# Reshaping a minibinder against a PAS domain-containing protein

The target was a PAS domain-containing protein from Rhodospirillales, possibly just one domain of it. Every structure and every verdict on binding here came from computation, not measurement.

Target sequence: MFRKRLPLSDLTAPLTDVLDHWRARGGEDLACAWSQFEMHFLPPQVLPTTLVIDVFDDVNANKYRFWGSKMTLIHGKDMTGRSPYELSPPELAEDLRKQHLEIRENRAACAHVLGFALESGLTQTHTILRLPLSDDSQSVSHIVGVVWYSPETLKRLEKKGLGSLFGP

Starting binder: MLEININIKIEQLSDKKWKVEIKKIVPKDGETVPNTLEEKVSTKEEAEQIVIDYLSDLAKILKLLN

The 66-residue minibinder met the target with three strands and a helix. The strands lay along target residues H40 to Q45, where binder K24 hydrogen-bonded to the backbone of H40 and L42. On the binder's helix, D57 hydrogen-bonded to target S69, while I61 and L64 covered a largely hydrophobic patch including target W34, M39, L47 and F66.

Each step swapped binder residues in the best design so far.

## Step 1: V26M, N35W, D53Q, D57L

V26 rested on target F41, N35 hydrogen-bonded to target D17, and both aspartates met target S69. Predicted affinity decreased sharply. M26 left F41, and W35 and L57 made contact without the former hydrogen bonds. Losing those bonds probably mattered, though no single swap could be blamed.

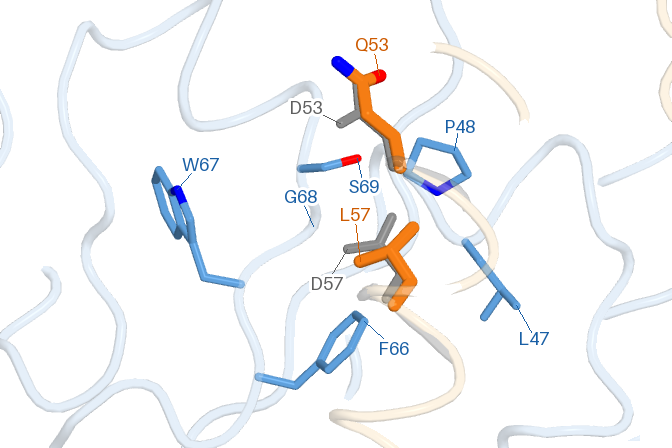
D57L and D53Q near target L47, F66 and S69, with old side chains gray, new ones orange and target residues blue. In every panel, a dashed line is a polar contact in that particular model; a bond that most other predictions lack is treated as absent in the text.

## Step 2: V33K, T36V, S42D

T36 grazed target P44 and Q45, while V33 and S42 had no lasting contacts. The variant ranked worse. V36 gained a backbone hydrogen bond to Q45, but binder P27 slipped off target F41. These small shifts offered no clear explanation.

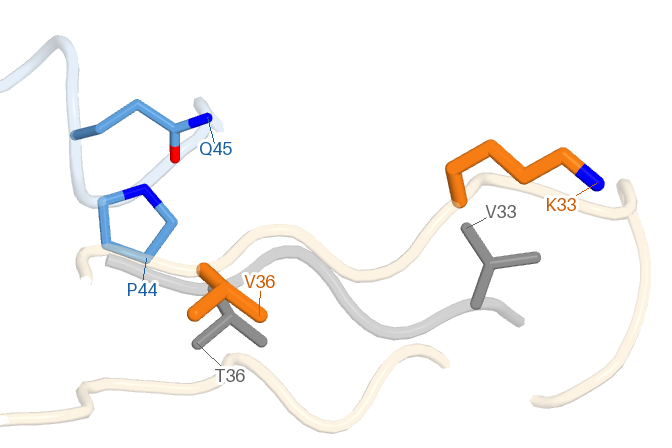
T36V and V33K, with target P44 and Q45.

## Step 3: I22M, T36I, L37K, E39D

Of these four, only L37 sat firmly on the target, against P44 and Q45. The set was predicted to be very harmful. Although M22 reached P44, K37 lost it, and binder V26 and P27 left target F41. A charged lysine may have been a poor cover for the nonpolar proline ring.

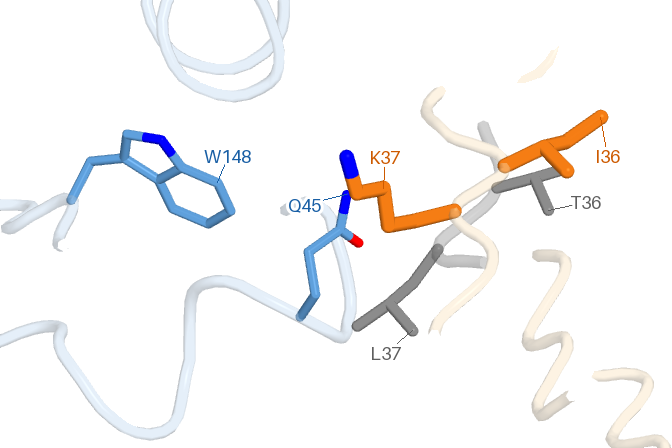
L37K and T36I near target Q45 and W148, with the old binder overlaid on the new pose.

## Step 4: V33K, S42D

These two swaps, at positions with no stable contacts, returned without T36V. Predicted affinity decreased. K33 only brushed target D17 and D20, and D42 found no partner. Binder V26 and N35 lost target F41 and P44 respectively, so the new charges may have shifted the strands.

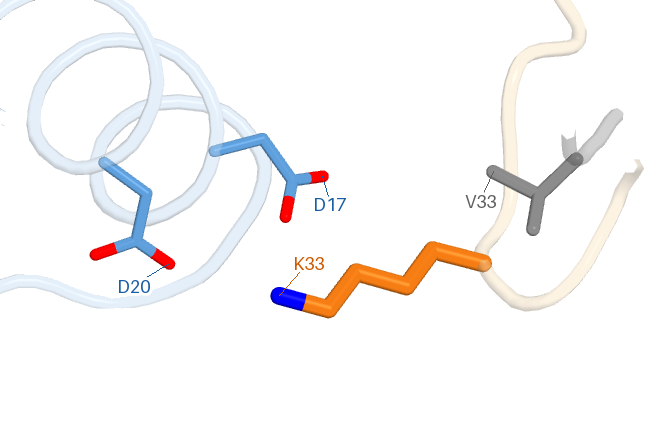
V33K near target D17 and D20, with the old binder overlaid on the new pose.

## Step 5: T36G, I61P

T36 lay at the interface's edge, whereas I61 nestled among target M39, H40, L47 and F66. The pair ranked worse. P61 retained only M39 and F66. Proline disrupts helices and glycine loosens strands, so either could have contributed.

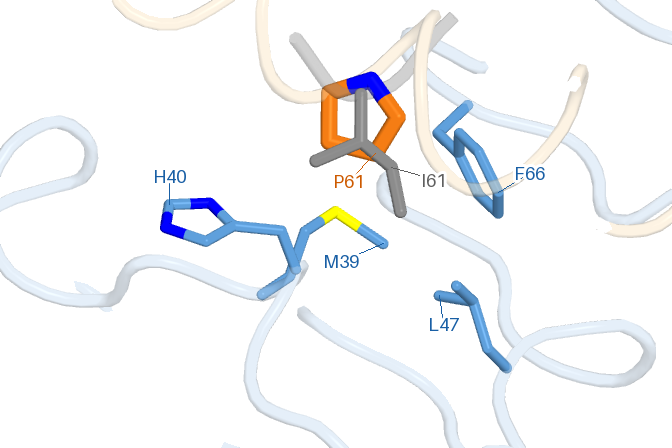
I61P among target M39, H40, L47 and F66.

## Step 6: E3W, L37V, K60W

E3 skimmed target F41, L37 covered target P44 and Q45, and K60 hydrogen-bonded to the backbone of target W67. Together the swaps were predicted to be harmful. W3 settled on F41 and V37 kept both partners. W60 lay on target F66 without the hydrogen bond, a loss that aromatic bulk perhaps could not repay.

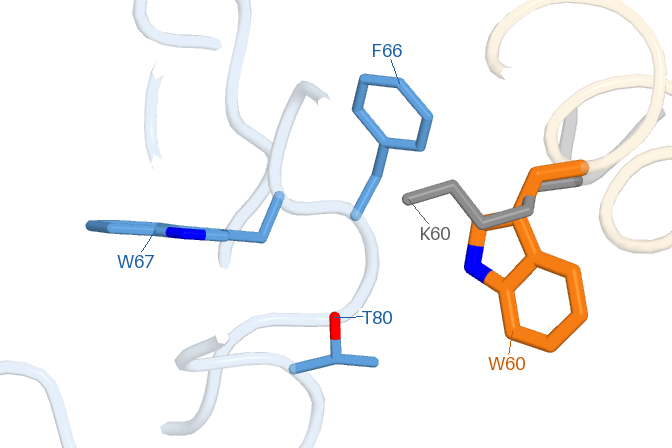
K60W beside target F66, W67 and T80.

## Step 7: D29N, L37I

D29 sat in a loop with no target partner, and L37 lay against target P44 and Q45. Predicted affinity decreased. N29 stayed free and I37 kept both neighbors, though binder D53 lost target S69. Leucine's shape may have fitted better than its beta-branched isomer's, but the contacts left this unresolved.

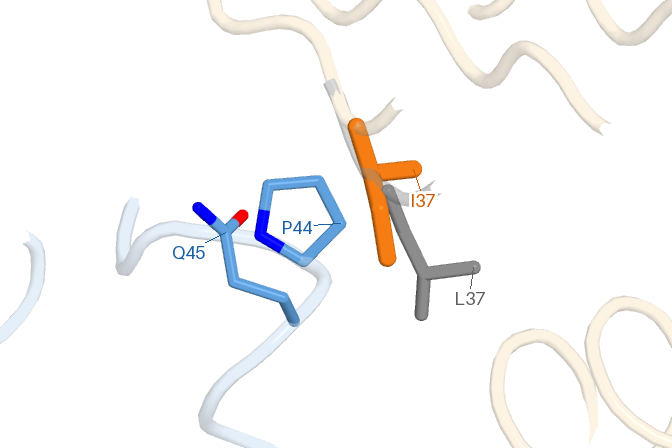
L37I against target P44 and Q45.

## Step 8: S56T, D57S, I61V

On the binder's helix, S56 had no regular partner, D57 touched target L47, F66 and S69, and I61 occupied the hydrophobic patch. Predicted affinity increased, and this variant replaced the start as the best design so far.

T56 reached S69, S57 preserved the hydrogen bonds to its side chain and backbone, and V61 kept all of isoleucine's partners. Binder D53 gained target P48 and K70, plus a backbone hydrogen bond to S69. Smaller side chains may have let the helix settle closer, with serine bonding without burying a charge.

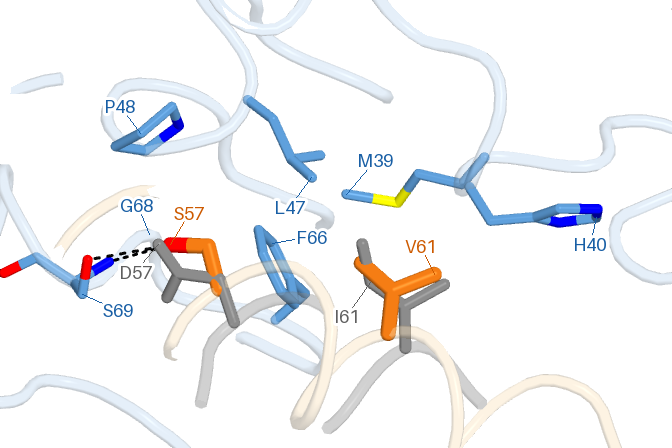
D57S and I61V facing target M39, H40, L47, F66 and S69.

## Step 9: V26I, L37F, L64G

V26 touched target F41, L37 target P44 and Q45, and L64 target W34, R65 and F66. The result ranked worse than the step 8 design. I26 added target H40 and F37 held its place, but G64 lost all of leucine's contacts. Uncovering that aromatic surface was a plausible cause.

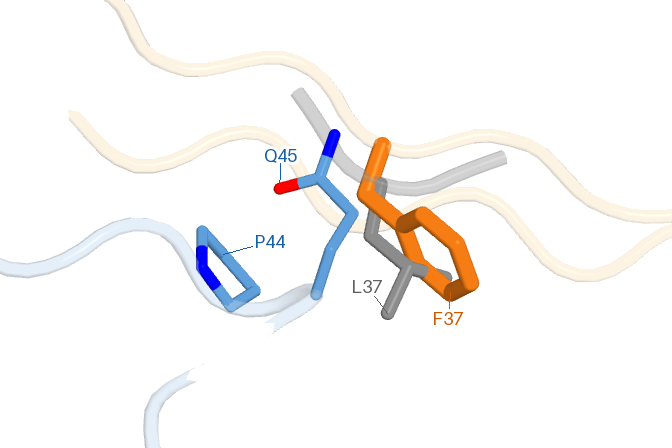
L37F against target P44 and Q45.

## Step 10: E3D, V26F

Both old residues met target F41, E3 only faintly. The swaps were predicted to be harmful. Neither replacement stayed in touch with the target, suggesting that phenylalanine did not fit the space valine had used.

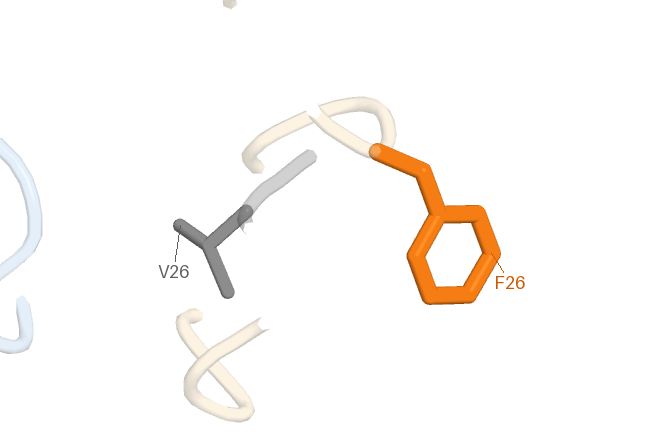
V26F, with the old binder overlaid on the new pose and no target residue near enough to draw.

## Step 11: P27N, Y54F

P27 leaned on target F41, and Y54 on target P44 and L47. Predicted affinity hardly moved, and the swaps were not kept. N27 gave up F41, and F54 retained only P44. Apparently neither the proline's contact nor the tyrosine's hydroxyl was essential.

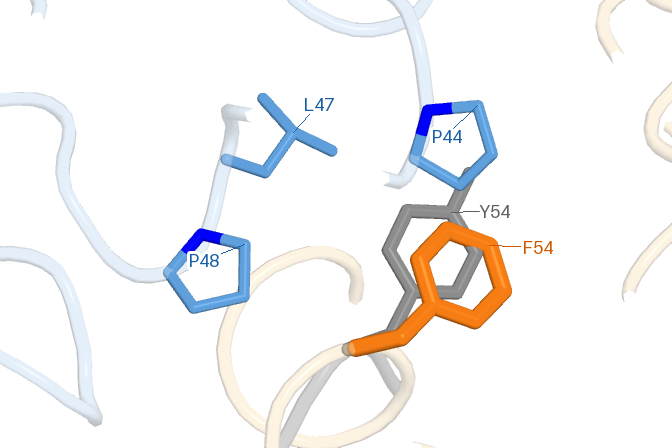
Y54F near target P44, L47 and P48.

## Step 12: N35K, T36F, L37V, S57D

N35, T36 and L37 followed the target's P43 to Q45 loop, and S57 hydrogen-bonded to target S69. This combination ranked far worse. K35 lost P43, F36 lost the backbone hydrogen bond to Q45, and V37 came away. D57 still bonded to S69, but binder D53 and T56 no longer engaged it. Both the strand and the helix seemed to have suffered.

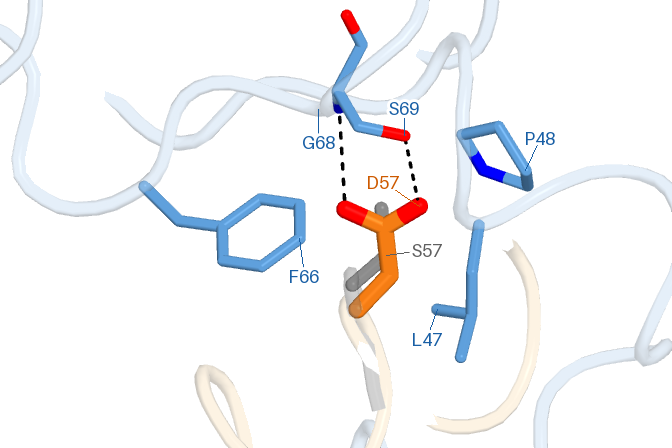
S57D among target L47, P48, F66 and S69.

## Step 13: I25Q, Y54F

I25 only just reached target F41, while Y54 lay on target P44 and L47. The pair was predicted to be harmless but brought no gain and was dropped. Q25 made no lasting contact and F54 kept both partners, again suggesting that the hydroxyl was dispensable.

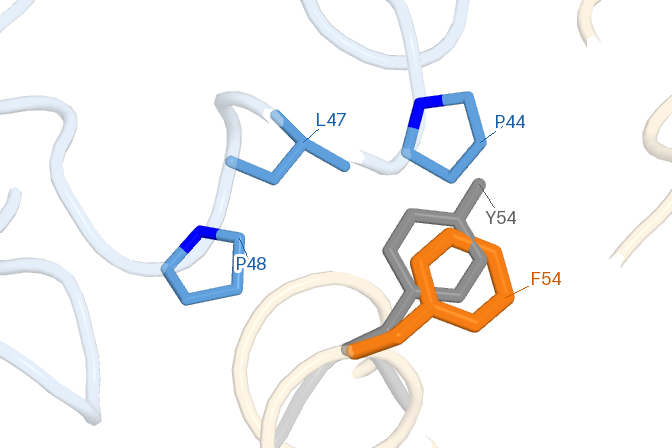
Y54F beside target P44, L47 and P48.

## Step 14: Y54M, T56N, V61W

Y54 and V61 shared target L47, and T56 touched target S69. A large decrease in predicted affinity followed. W61 reached target W34 and E38 and hydrogen-bonded to target H40, but abandoned L47 and F66. M54 also lost L47, and N56 scarcely met S69. Tryptophan was probably too large for valine's niche, although its effect was not isolated.

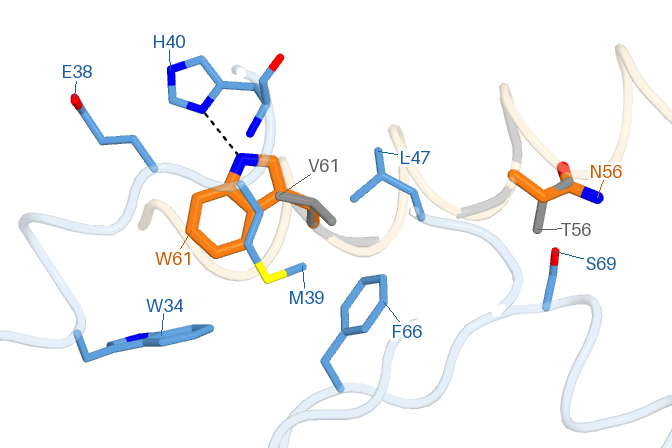
V61W and T56N with target W34, H40, L47, F66 and S69.

## Step 15: P27T, S42D

P27 rested on target F41, and S42 made no consistent contact. The swaps were predicted to be helpful, and both were carried forward.

T27 released F41, but D42 formed a salt bridge with target K155, and binder V26 and K28 gained target H40 and E38 respectively. The bridge may have helped. In steps 2 and 4, however, D42 had found no partner, so its value seemed to depend on the surrounding design.

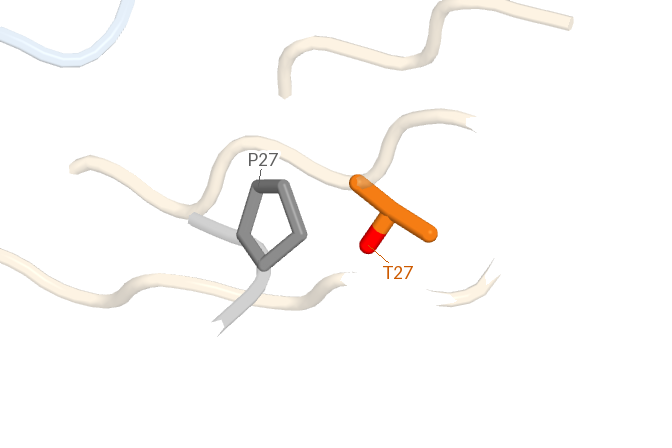
P27T, with the old binder overlaid on the new pose and no target residue within drawing range.

## Step 16: K24R, L58P, L64K

K24 hydrogen-bonded to the backbone of target H40 and L42, L58 touched target H40 and L47, and L64 covered target W34 and F66. The variant ranked far worse than the step 15 design. It could not be placed reliably on the target, so its contacts were unknown. A proline within the helix and a charge facing aromatic residues were both reasonable suspects.

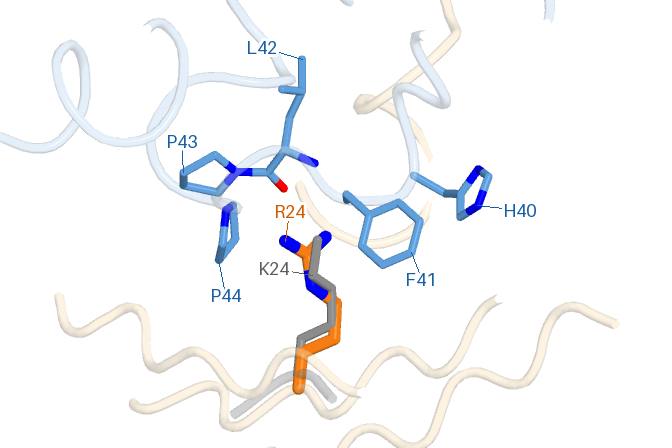
K24R near target H40 to P44, with the variant overlaid on the earlier design's pose.

## Step 17: V26I, K28D, D29K, E31K

V26 touched target H40 and F41, and D29 was free. K28 and E31 formed salt bridges with target E38 and R25 respectively. Predicted affinity increased, and all four swaps were kept.

I26 held valine's partners, D28 hydrogen-bonded to H40, and K29 remained free. K31 took over the bridge to E38, despite lying near the positive R25. The rearranged charges may have suited this edge better, but no swap was tested alone.

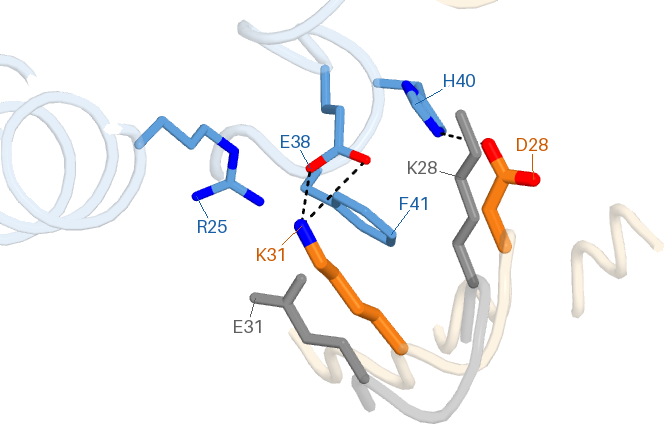
E31K and K28D with target R25, E38, H40 and F41.

## The final design

The step 17 design was the best overall and ranked far better than the start. It carried V26I, P27T, K28D, D29K, E31K, S42D, S56T, D57S and I61V.

Final binder: MLEININIKIEQLSDKKWKVEIKKIITDKGKTVPNTLEEKVDTKEEAEQIVIDYLTSLAKVLKLLN

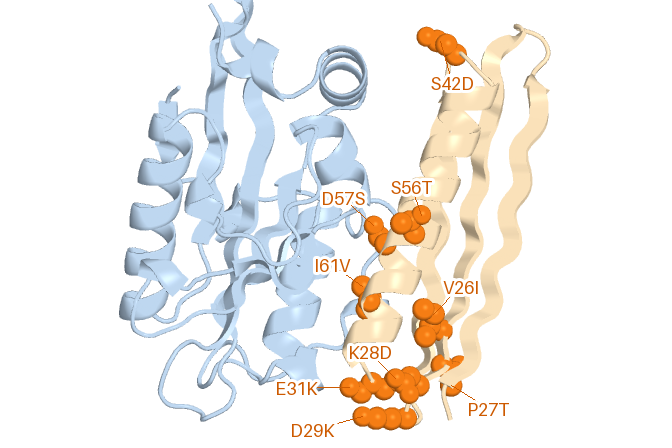
The final complex, with the target pale blue, the binder pale orange and side chains that differ from the start as orange spheres.

## What this target wants

Because swaps came in groups, these preferences are inferences. On the binder's helix, the predictions favored compact residues: threonine at 56 and serine at 57 against target S69, and valine at 61 among target M39, H40, L47 and F66. Around them, the best designs retained an aromatic ring at 54, leucines at 58 and 64, and K60 bonding to the target backbone.

On the strands, the predictions favored K24 for backbone hydrogen bonds, valine or isoleucine at 26 against target F41, and leucine at 37 over target P44 and Q45. At the rim, favored designs paired binder D28, K31 and D42 with target H40, E38 and K155 respectively.

The predictions argued against prolines in the helix, methionine or phenylalanine at 26, tryptophan at 60 or 61, a side chain at 57 unable to hydrogen-bond, and every tested replacement of binder L37 or L64.